Nanobody design against ribosomal protein uS17

The target was bacterial uS17, an RNA-binding protein of the small ribosomal subunit. The site lay mostly on its strands, where hydrophobic and aromatic side chains sat among many charged ones.

Target sequence: MNQPAQVDPAASNPAGASSSVASDGVRGGIRKRVVGIVESDKMQKTRVVSVTEQRRHPKYGKYLKRTQTFHVHDEKNESKAGDRVLIIETRPLSRTKRWRLMQVLERAL

Starting nanobody (VHH, 125 residues): QVQLVESGGGSVQAGGSLRLSCAASGQRFGPLAMGWFRQAPGKEREGVAALTRGLGNTYYADSVKGRFTVSLDNAKNTVYLQMNSLKPEDTALYYCAANNWQSDELLDPEVYDYWGQGTQVTVSA

The two are predicted to dock like this:
Amino acid sequence: MNQPAQVDPAASNPAGASSSVASDGVRGGIRKRVVGIVESDKMQKTRVVSVTEQRRHPKYGKYLKRTQTFHVHDEKNESKAGDRVLIIETRPLSRTKRWRLMQVLERAL
Amino acid sequence: QVQLVESGGGSVQAGGSLRLSCAASGQRFGPLAMGWFRQAPGKEREGVAALTRGLGNTYYADSVKGRFTVSLDNAKNTVYLQMNSLKPEDTALYYCAANNWQSDELLDPEVYDYWGQGTQVTVSA
Repeated sequence: MNQPAQVDPAASNPAGASSSVASDGVRGGIRKRVVGIVESDKMQKTRVVSVTEQRRHPKYGKYLKRTQTFHVHDEKNESKAGDRVLIIETRPLSRTKRWRLMQVLERAL
Repeated sequence: QVQLVESGGGSVQAGGSLRLSCAASGQRFGPLAMGWFRQAPGKEREGVAALTRGLGNTYYADSVKGRFTVSLDNAKNTVYLQMNSLKPEDTALYYCAANNWQSDELLDPEVYDYWGQGTQVTVSA
């Protein structure tokens, strides 16, 4: 029932080119990884995660903060609201889910 | 509100080693980014080394690559700077800095919201 390798290798990932290789979510490239805070854990296997990044404005040269929210797949419902989590960009899992949970870094409780 | 306390500075002869420590406190989660900066008299503050929590990335100024190592003890919420093969040019006031946001420019002091008071490192010829 618990098959970490099948869950971990993204065997359910629509690897596109007919390949179900475990690294298909990262085949040929590097998936973006970001750290965020779980804002909502109301849905099964889905979390709303806010991510704030600080980037230098290309024209004005000063740093600006941008906050985005993402729908994140959490297969095991392991993260809870308030947790700091590491998420990784993945192939589309649904219309709105483009990210999955990699790790809970710090628990709110 | 993050409080940063540096320690480990001192005087050594060229070729020697020092290890700086920076303990972070004052917030529930550890800072996402932590870095070391230095400022010699008459010069601008410059980035030395930095890392991000969770992502595993480390960053070094070219002038210290291969001699300095930044590391993190998550349990103690403490970042270290191991400085080997020290040179007189490394003499400076060393600062710890921290930030709660992701950035591509972790050696830029403008990225950091929180700063320690600094610890002096003096390297004699």

Residues are numbered sequentially along each chain, not by an antibody scheme. All structures and binding effects described here came from computation, not experiment. Each candidate was built on and compared with the reference, the best design up to that point, initially the starting nanobody.

The first candidate, F29E, replaced a CDR1 phenylalanine that packed against target Ile37, Arg84, Glu106, Arg107 and Ala108. The variant showed greatly reduced predicted binding. No reliable pose emerged. Glutamate probably failed to replace the ring's broad packing and brought a negative charge near target Glu106.

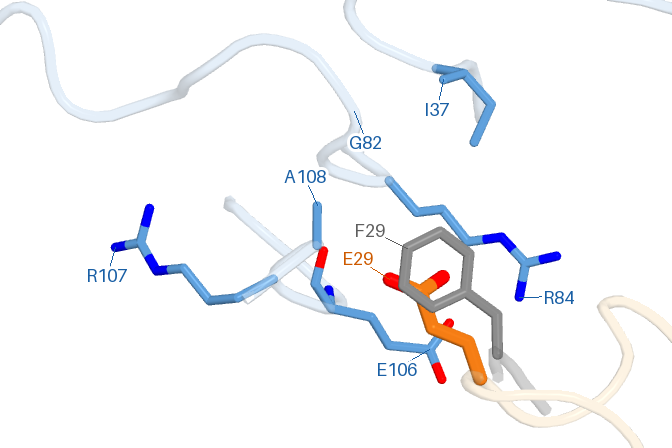
F29E overlaid on the earlier pose near target Ile37, Arg84 and Glu106, with the old side chain gray, the new one orange and target residues blue. Only one of the repeated predictions is pictured each time, with dashes for its possible hydrogen bonds; the discussion ignores those that don't recur across predictions.

E110I changed a CDR3 glutamate that lay against target Tyr63. Modelling suggested poorer binding. Isoleucine still packed on that ring, while binder Asp108 stopped doing so and binder Glu105 gained a hydrogen bond to it. These small exchanges did not clearly explain the decline.

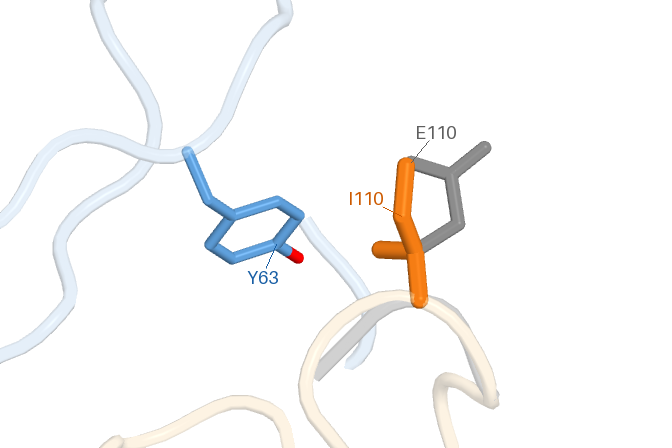
E110I beside target Tyr63, with the old binder overlaid on the new pose.

G54Y+D104R altered a CDR2 glycine that grazed target Leu86 and Leu105, and a CDR3 aspartate that grazed target Gln54. The predicted interface was better, and this candidate became the reference. Tyr54 packed on target Val35, Leu105 and Glu106 and hydrogen-bonded to Glu106, while Arg104 sat near the like charge of target Arg55. Filling the space beside the glycine with a polar-tipped ring seemed the likelier benefit, though neither edit was tested alone.

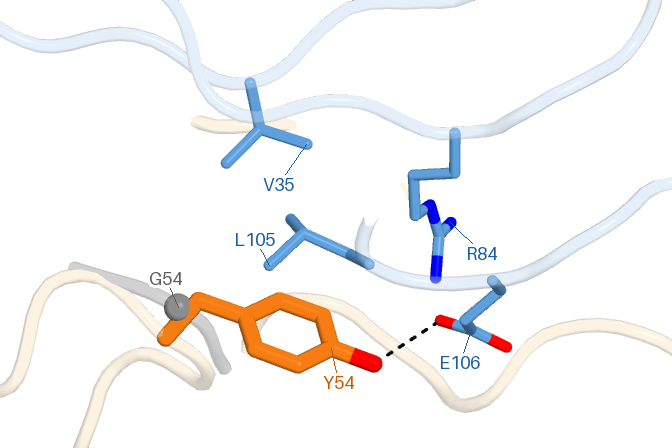
G54Y with target Val35, Arg84, Leu105 and Glu106.

L32W+W101L exchanged a CDR1 leucine resting on target Val35 and Arg84, and a CDR3 tryptophan resting on target Thr52 and Lys65. The variant showed much weaker predicted binding. The pose moved, and Trp32 kept only a marginal contact with Val35, whereas Leu101 retained both packing partners and added target Gln54. Tryptophan may have been too bulky for position 32.

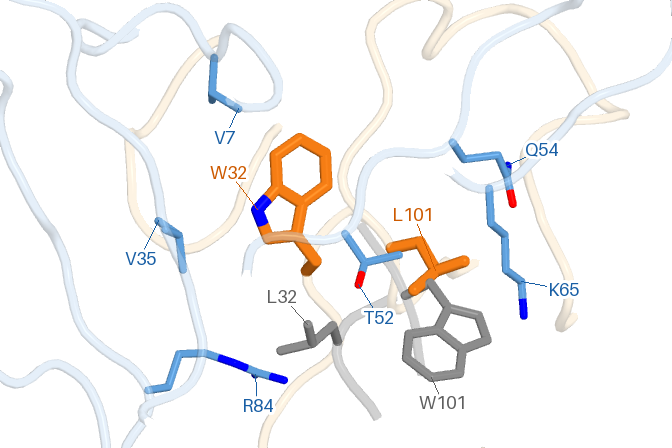
L32W+W101L with target Val35, Thr52, Gln54, Lys65 and Arg84.

R104L+D108Y replaced the CDR3 arginine near target Arg55 and an aspartate that formed a salt bridge with target Arg56 and both packed on and hydrogen-bonded to target Tyr63. Modelling pointed to poorer binding. In a shifted pose, Leu104 had no stable contact and Tyr108 only brushed Tyr63. Losing the aspartate's interactions plausibly outweighed any relief of repulsion at position 104.

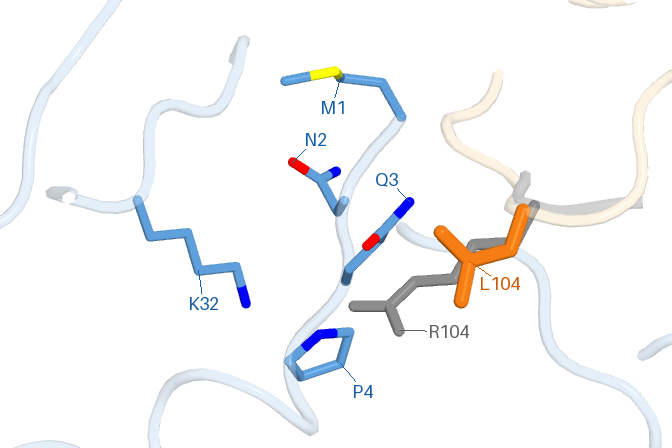
R104L with target Met1, Asn2, Gln3, Pro4 and Lys32.

L55I changed a CDR2 leucine that packed on target Arg33 and Val35. The predicted interface was about equal to that of the reference, which was kept. The pose shifted and isoleucine held only Val35, suggesting that a similar hydrophobic side chain sufficed without the Arg33 contact.

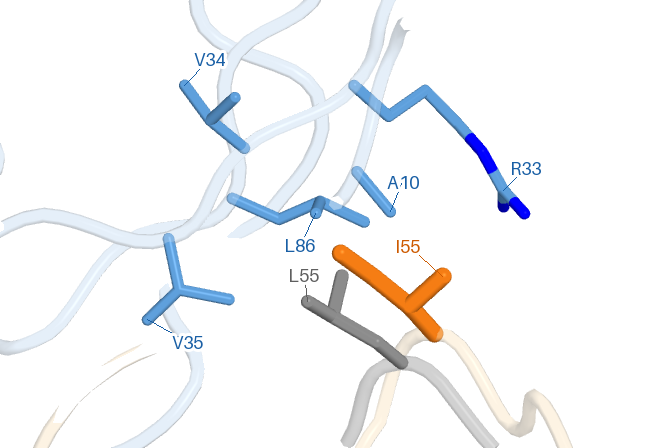
L55I with target Arg33, Val34, Val35 and Leu86.

L32E+E105R altered the leucine on target Val35 and Arg84, and a CDR3 glutamate against target Tyr63. The variant showed sharply reduced predicted binding. With the pose displaced, Glu32 scarcely reached Val35, Arg105 lay against target Arg56, and binder Phe29 left target Ile37. Both a charge on a hydrophobic patch and two adjacent positive charges could have contributed.

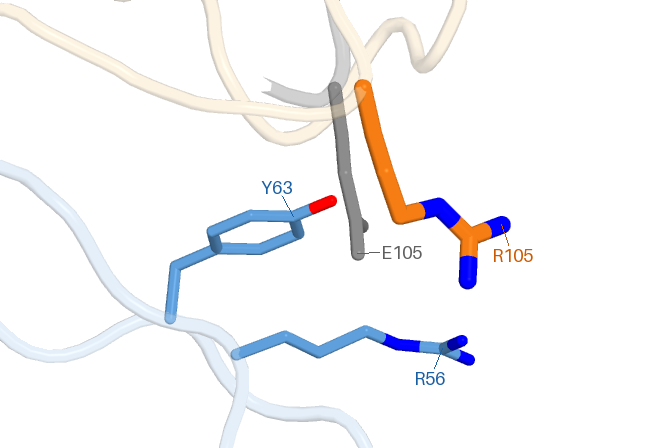
E105R with target Arg56 and Tyr63, the old binder overlaid on the new pose.

Y59H+S103G+L106F changed Tyr59 in CDR2 and Leu106 in CDR3, neither in regular contact, and Ser103, which lightly touched target Gln54 and Tyr63. The calculations suggested poorer binding. His59 and Phe106 made no lasting contacts, Gly103 only grazed Gln54, and binder Asn99 lost its hydrogen bond to Gln54. Glycine may have loosened CDR3, but the contacts did not settle the cause.

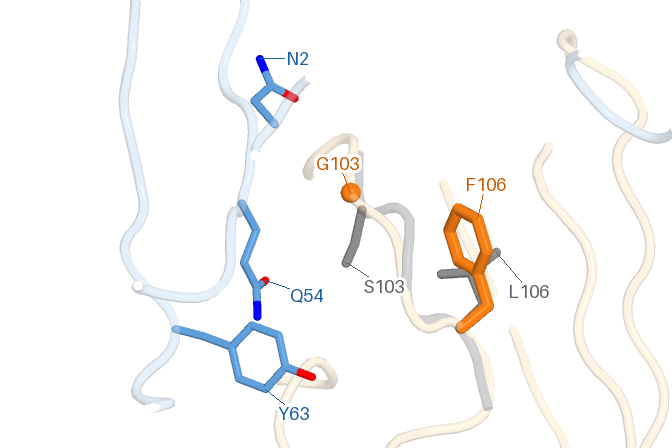
S103G and L106F with target Asn2, Gln54 and Tyr63.

L32E+Y54S+L106N replaced the leucine on target Val35 and Arg84, the tyrosine on target Val35, Leu105 and Glu106, and the CDR3 leucine that had no regular partner. The predicted interface was far worse than that of the reference. No dependable pose was found. Removing two side chains that covered Val35 probably stripped away much of the hydrophobic contact.

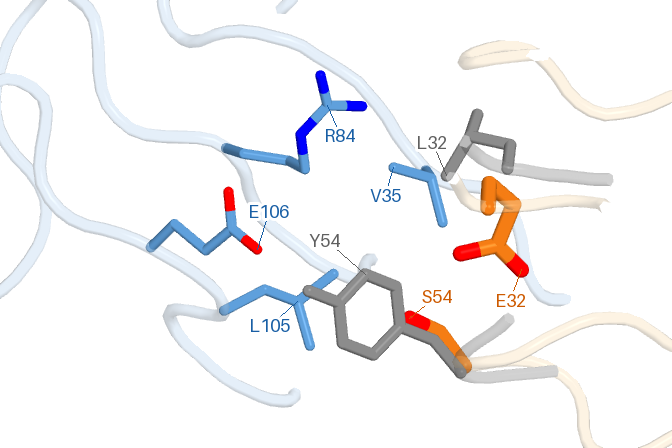
Y54S and L32E with target Val35, Arg84, Leu105 and Glu106.

F29Y+L55D+E110G altered the phenylalanine on target Ile37, Arg84, Glu106 and Arg107, the leucine on target Arg33 and Val35, and the glutamate on target Tyr63. The variant showed reduced predicted binding. The pose changed, with Tyr29 keeping most of the packing and hydrogen-bonding to the backbone of target Gly82. Asp55 lost contact and Gly110 made only glancing ones, so those two edits were the likelier costs.

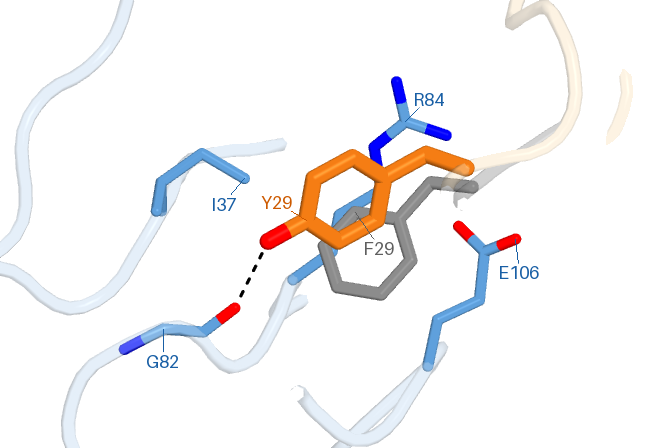
F29Y with target Ile37, Gly82, Arg84 and Glu106, the old binder overlaid on the new pose.

G30S+D108L+D113L changed a CDR1 glycine whose backbone hydrogen-bonded to target Arg84, the aspartate engaging target Arg56 and Tyr63, and a CDR3 aspartate at the edge of target Lys65. Modelling suggested poorer binding. Ser30 kept the backbone bond and added a hydrogen bond to target Glu106, but neither leucine held a contact. The pose moved and binder Phe29 lost most of its packing. That loss and the missing Arg56 salt bridge were both plausible causes.

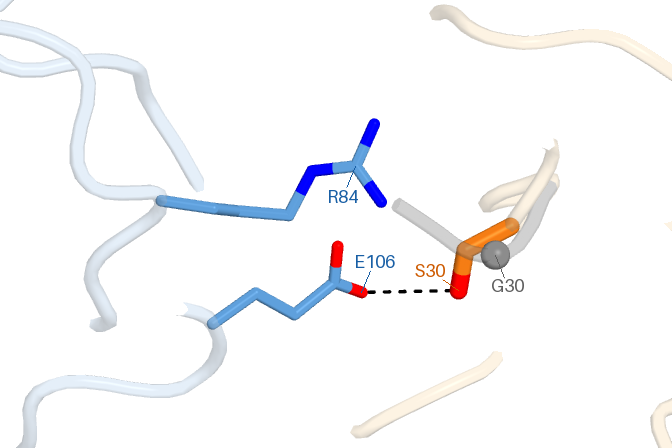
G30S with target Arg84 and Glu106.

W101G removed the tryptophan side chain that lay on target Thr52 and Lys65. The predicted interface roughly matched that of the reference, which stayed in place. Glycine only skimmed target Thr52 and Gln54, while binder Tyr54 gained packing and a hydrogen bond with target Arg84. The large ring apparently contributed little, or those gains offset its loss.

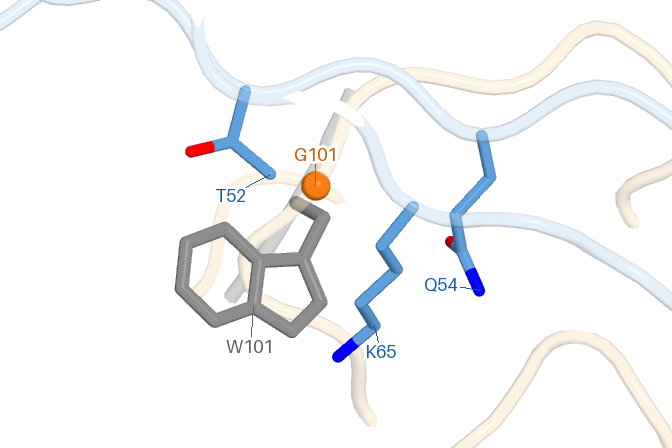
W101G with target Thr52, Gln54 and Lys65.

Q102R+S103T replaced a CDR3 glutamine that hydrogen-bonded to the backbone of target Val35 and paired backbone to backbone with target Gln54, along with the serine that grazed target Gln54 and Tyr63. The variant showed far weaker predicted binding. In the altered pose, Arg102 still packed on Gln54 and bonded to its backbone, but the Val35 bond and the backbone pairing were gone, and Thr103 had no steady partner. The glutamine had probably held the loop in register with the target's strands.

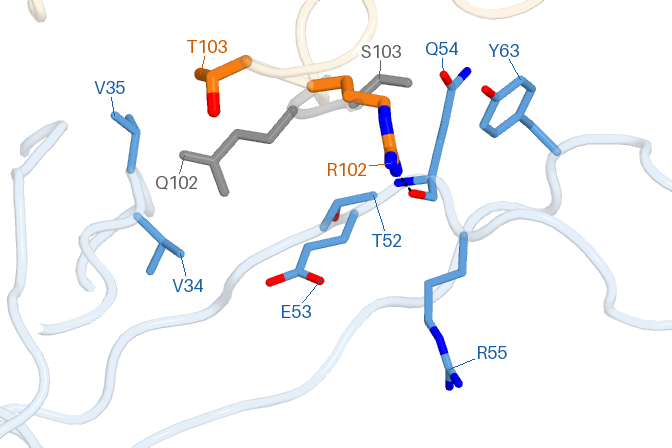
Q102R+S103T with target Val35, Glu53, Gln54, Arg55 and Tyr63.

W101D changed the tryptophan on target Thr52 and Lys65. The calculations suggested better binding, and this candidate became the reference. Aspartate kept both packing contacts and added a salt bridge with Lys65. Since glycine here had made little difference, the gain probably came from complementing the lysine's charge more than from shedding bulk.

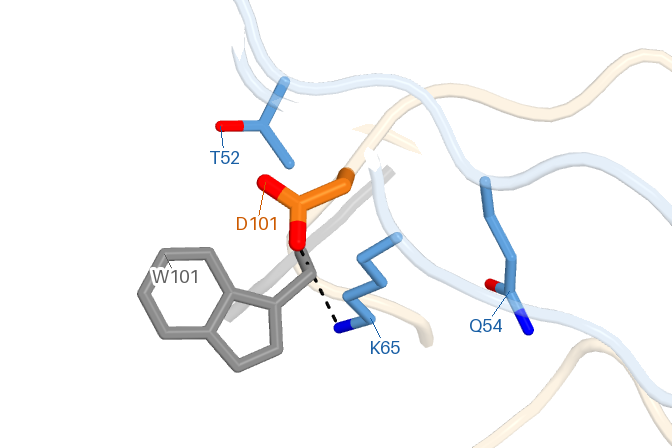
W101D with target Thr52, Gln54 and Lys65.

G30N+L55I+E105N altered the glycine bonded to target Arg84, the leucine on target Arg33 and Val35, and the glutamate that packed on and hydrogen-bonded to target Tyr63. The predicted interface was about level with that of the reference, and the edits were not kept. Asn30 added packing and a hydrogen bond with target Glu106, Ile55 lay on target Val7 and Val35, and Asn105 kept only its hydrogen bond. The pose shifted and binder Phe29 lost most of its packing, so gains and losses may have cancelled.

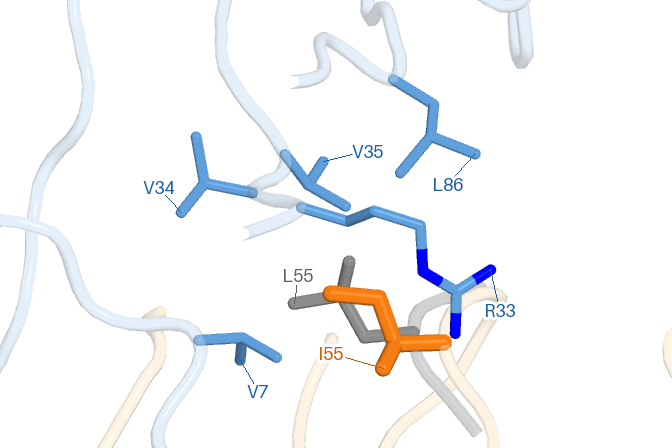
L55I with target Val7, Arg33, Val35 and Leu86.

F29H+G30K+N57S changed the phenylalanine on target Ile37, Arg84, Glu106 and Arg107, the glycine bonded to Arg84, and a CDR2 asparagine without regular contact. The variant showed improved predicted binding and became the reference. In a shifted pose, His29 packed on Ile37, Arg84 and Glu106 and hydrogen-bonded to Glu106 and the backbone of target Gly82. Lys30 packed on Glu106, with its backbone bonded to both Arg84 and Glu106, while Ser57 stayed out of contact. Binder Arg53 was also no longer near the like charge of Arg84. Adding polar bonds while preserving ring packing probably helped, though no edit was isolated.

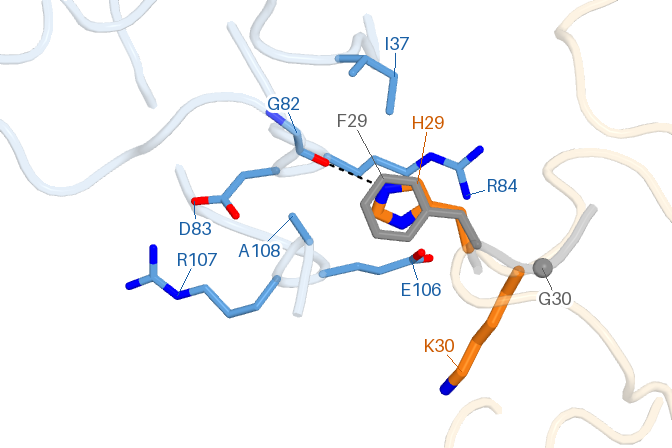
F29H and G30K with target Ile37, Gly82, Arg84 and Glu106.

This candidate was the best overall, carrying F29H+G30K+G54Y+N57S+W101D+D104R. It was predicted to bind far better than the starting nanobody, with a confidently modelled interface in which binder Arg104 formed a salt bridge with target Glu53.

Final sequence: QVQLVESGGGSVQAGGSLRLSCAASGQRHKPLAMGWFRQAPGKEREGVAALTRYLGSTYYADSVKGRFTVSLDNAKNTVYLQMNSLKPEDTALYYCAANNDQSRELLDPEVYDYWGQGTQVTVSA

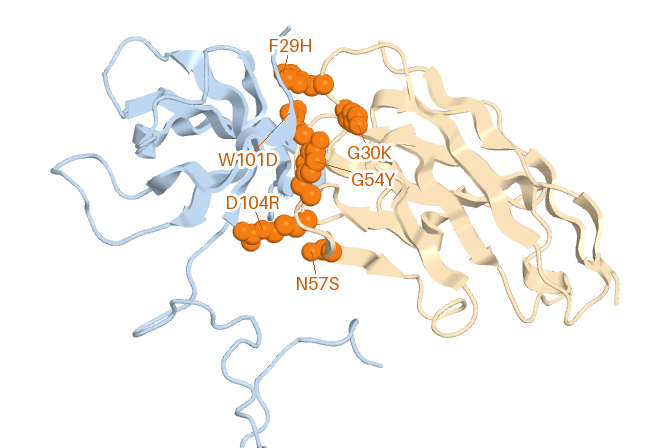
The final complex, with the target pale blue, the binder pale orange and side chains that differ from the start as orange spheres.

Around target Ile37, Arg84 and Glu106, the predictions favored a ring at binder position 29, with His29 and Lys30 together adding hydrogen bonds. On the neighboring surface of target Val35 and Leu105, they favored leucine at binder position 32, tyrosine at 54, and leucine or isoleucine at 55. In CDR3, they favored Gln102 for its bonds to the target backbone, and aspartates at 101 and 108 facing target Lys65 and Arg56. Binder Glu105, Glu110 and Val111 lay against target Tyr63, and glutamate was preferred to isoleucine at 110.

The predictions argued against glutamate at binder position 29. With less certainty, because the edits came in combination, they also disfavored charge or extra bulk at 32, small polar side chains at 54 and 55, arginine at 102 or 105, and loss of the aspartate at 108.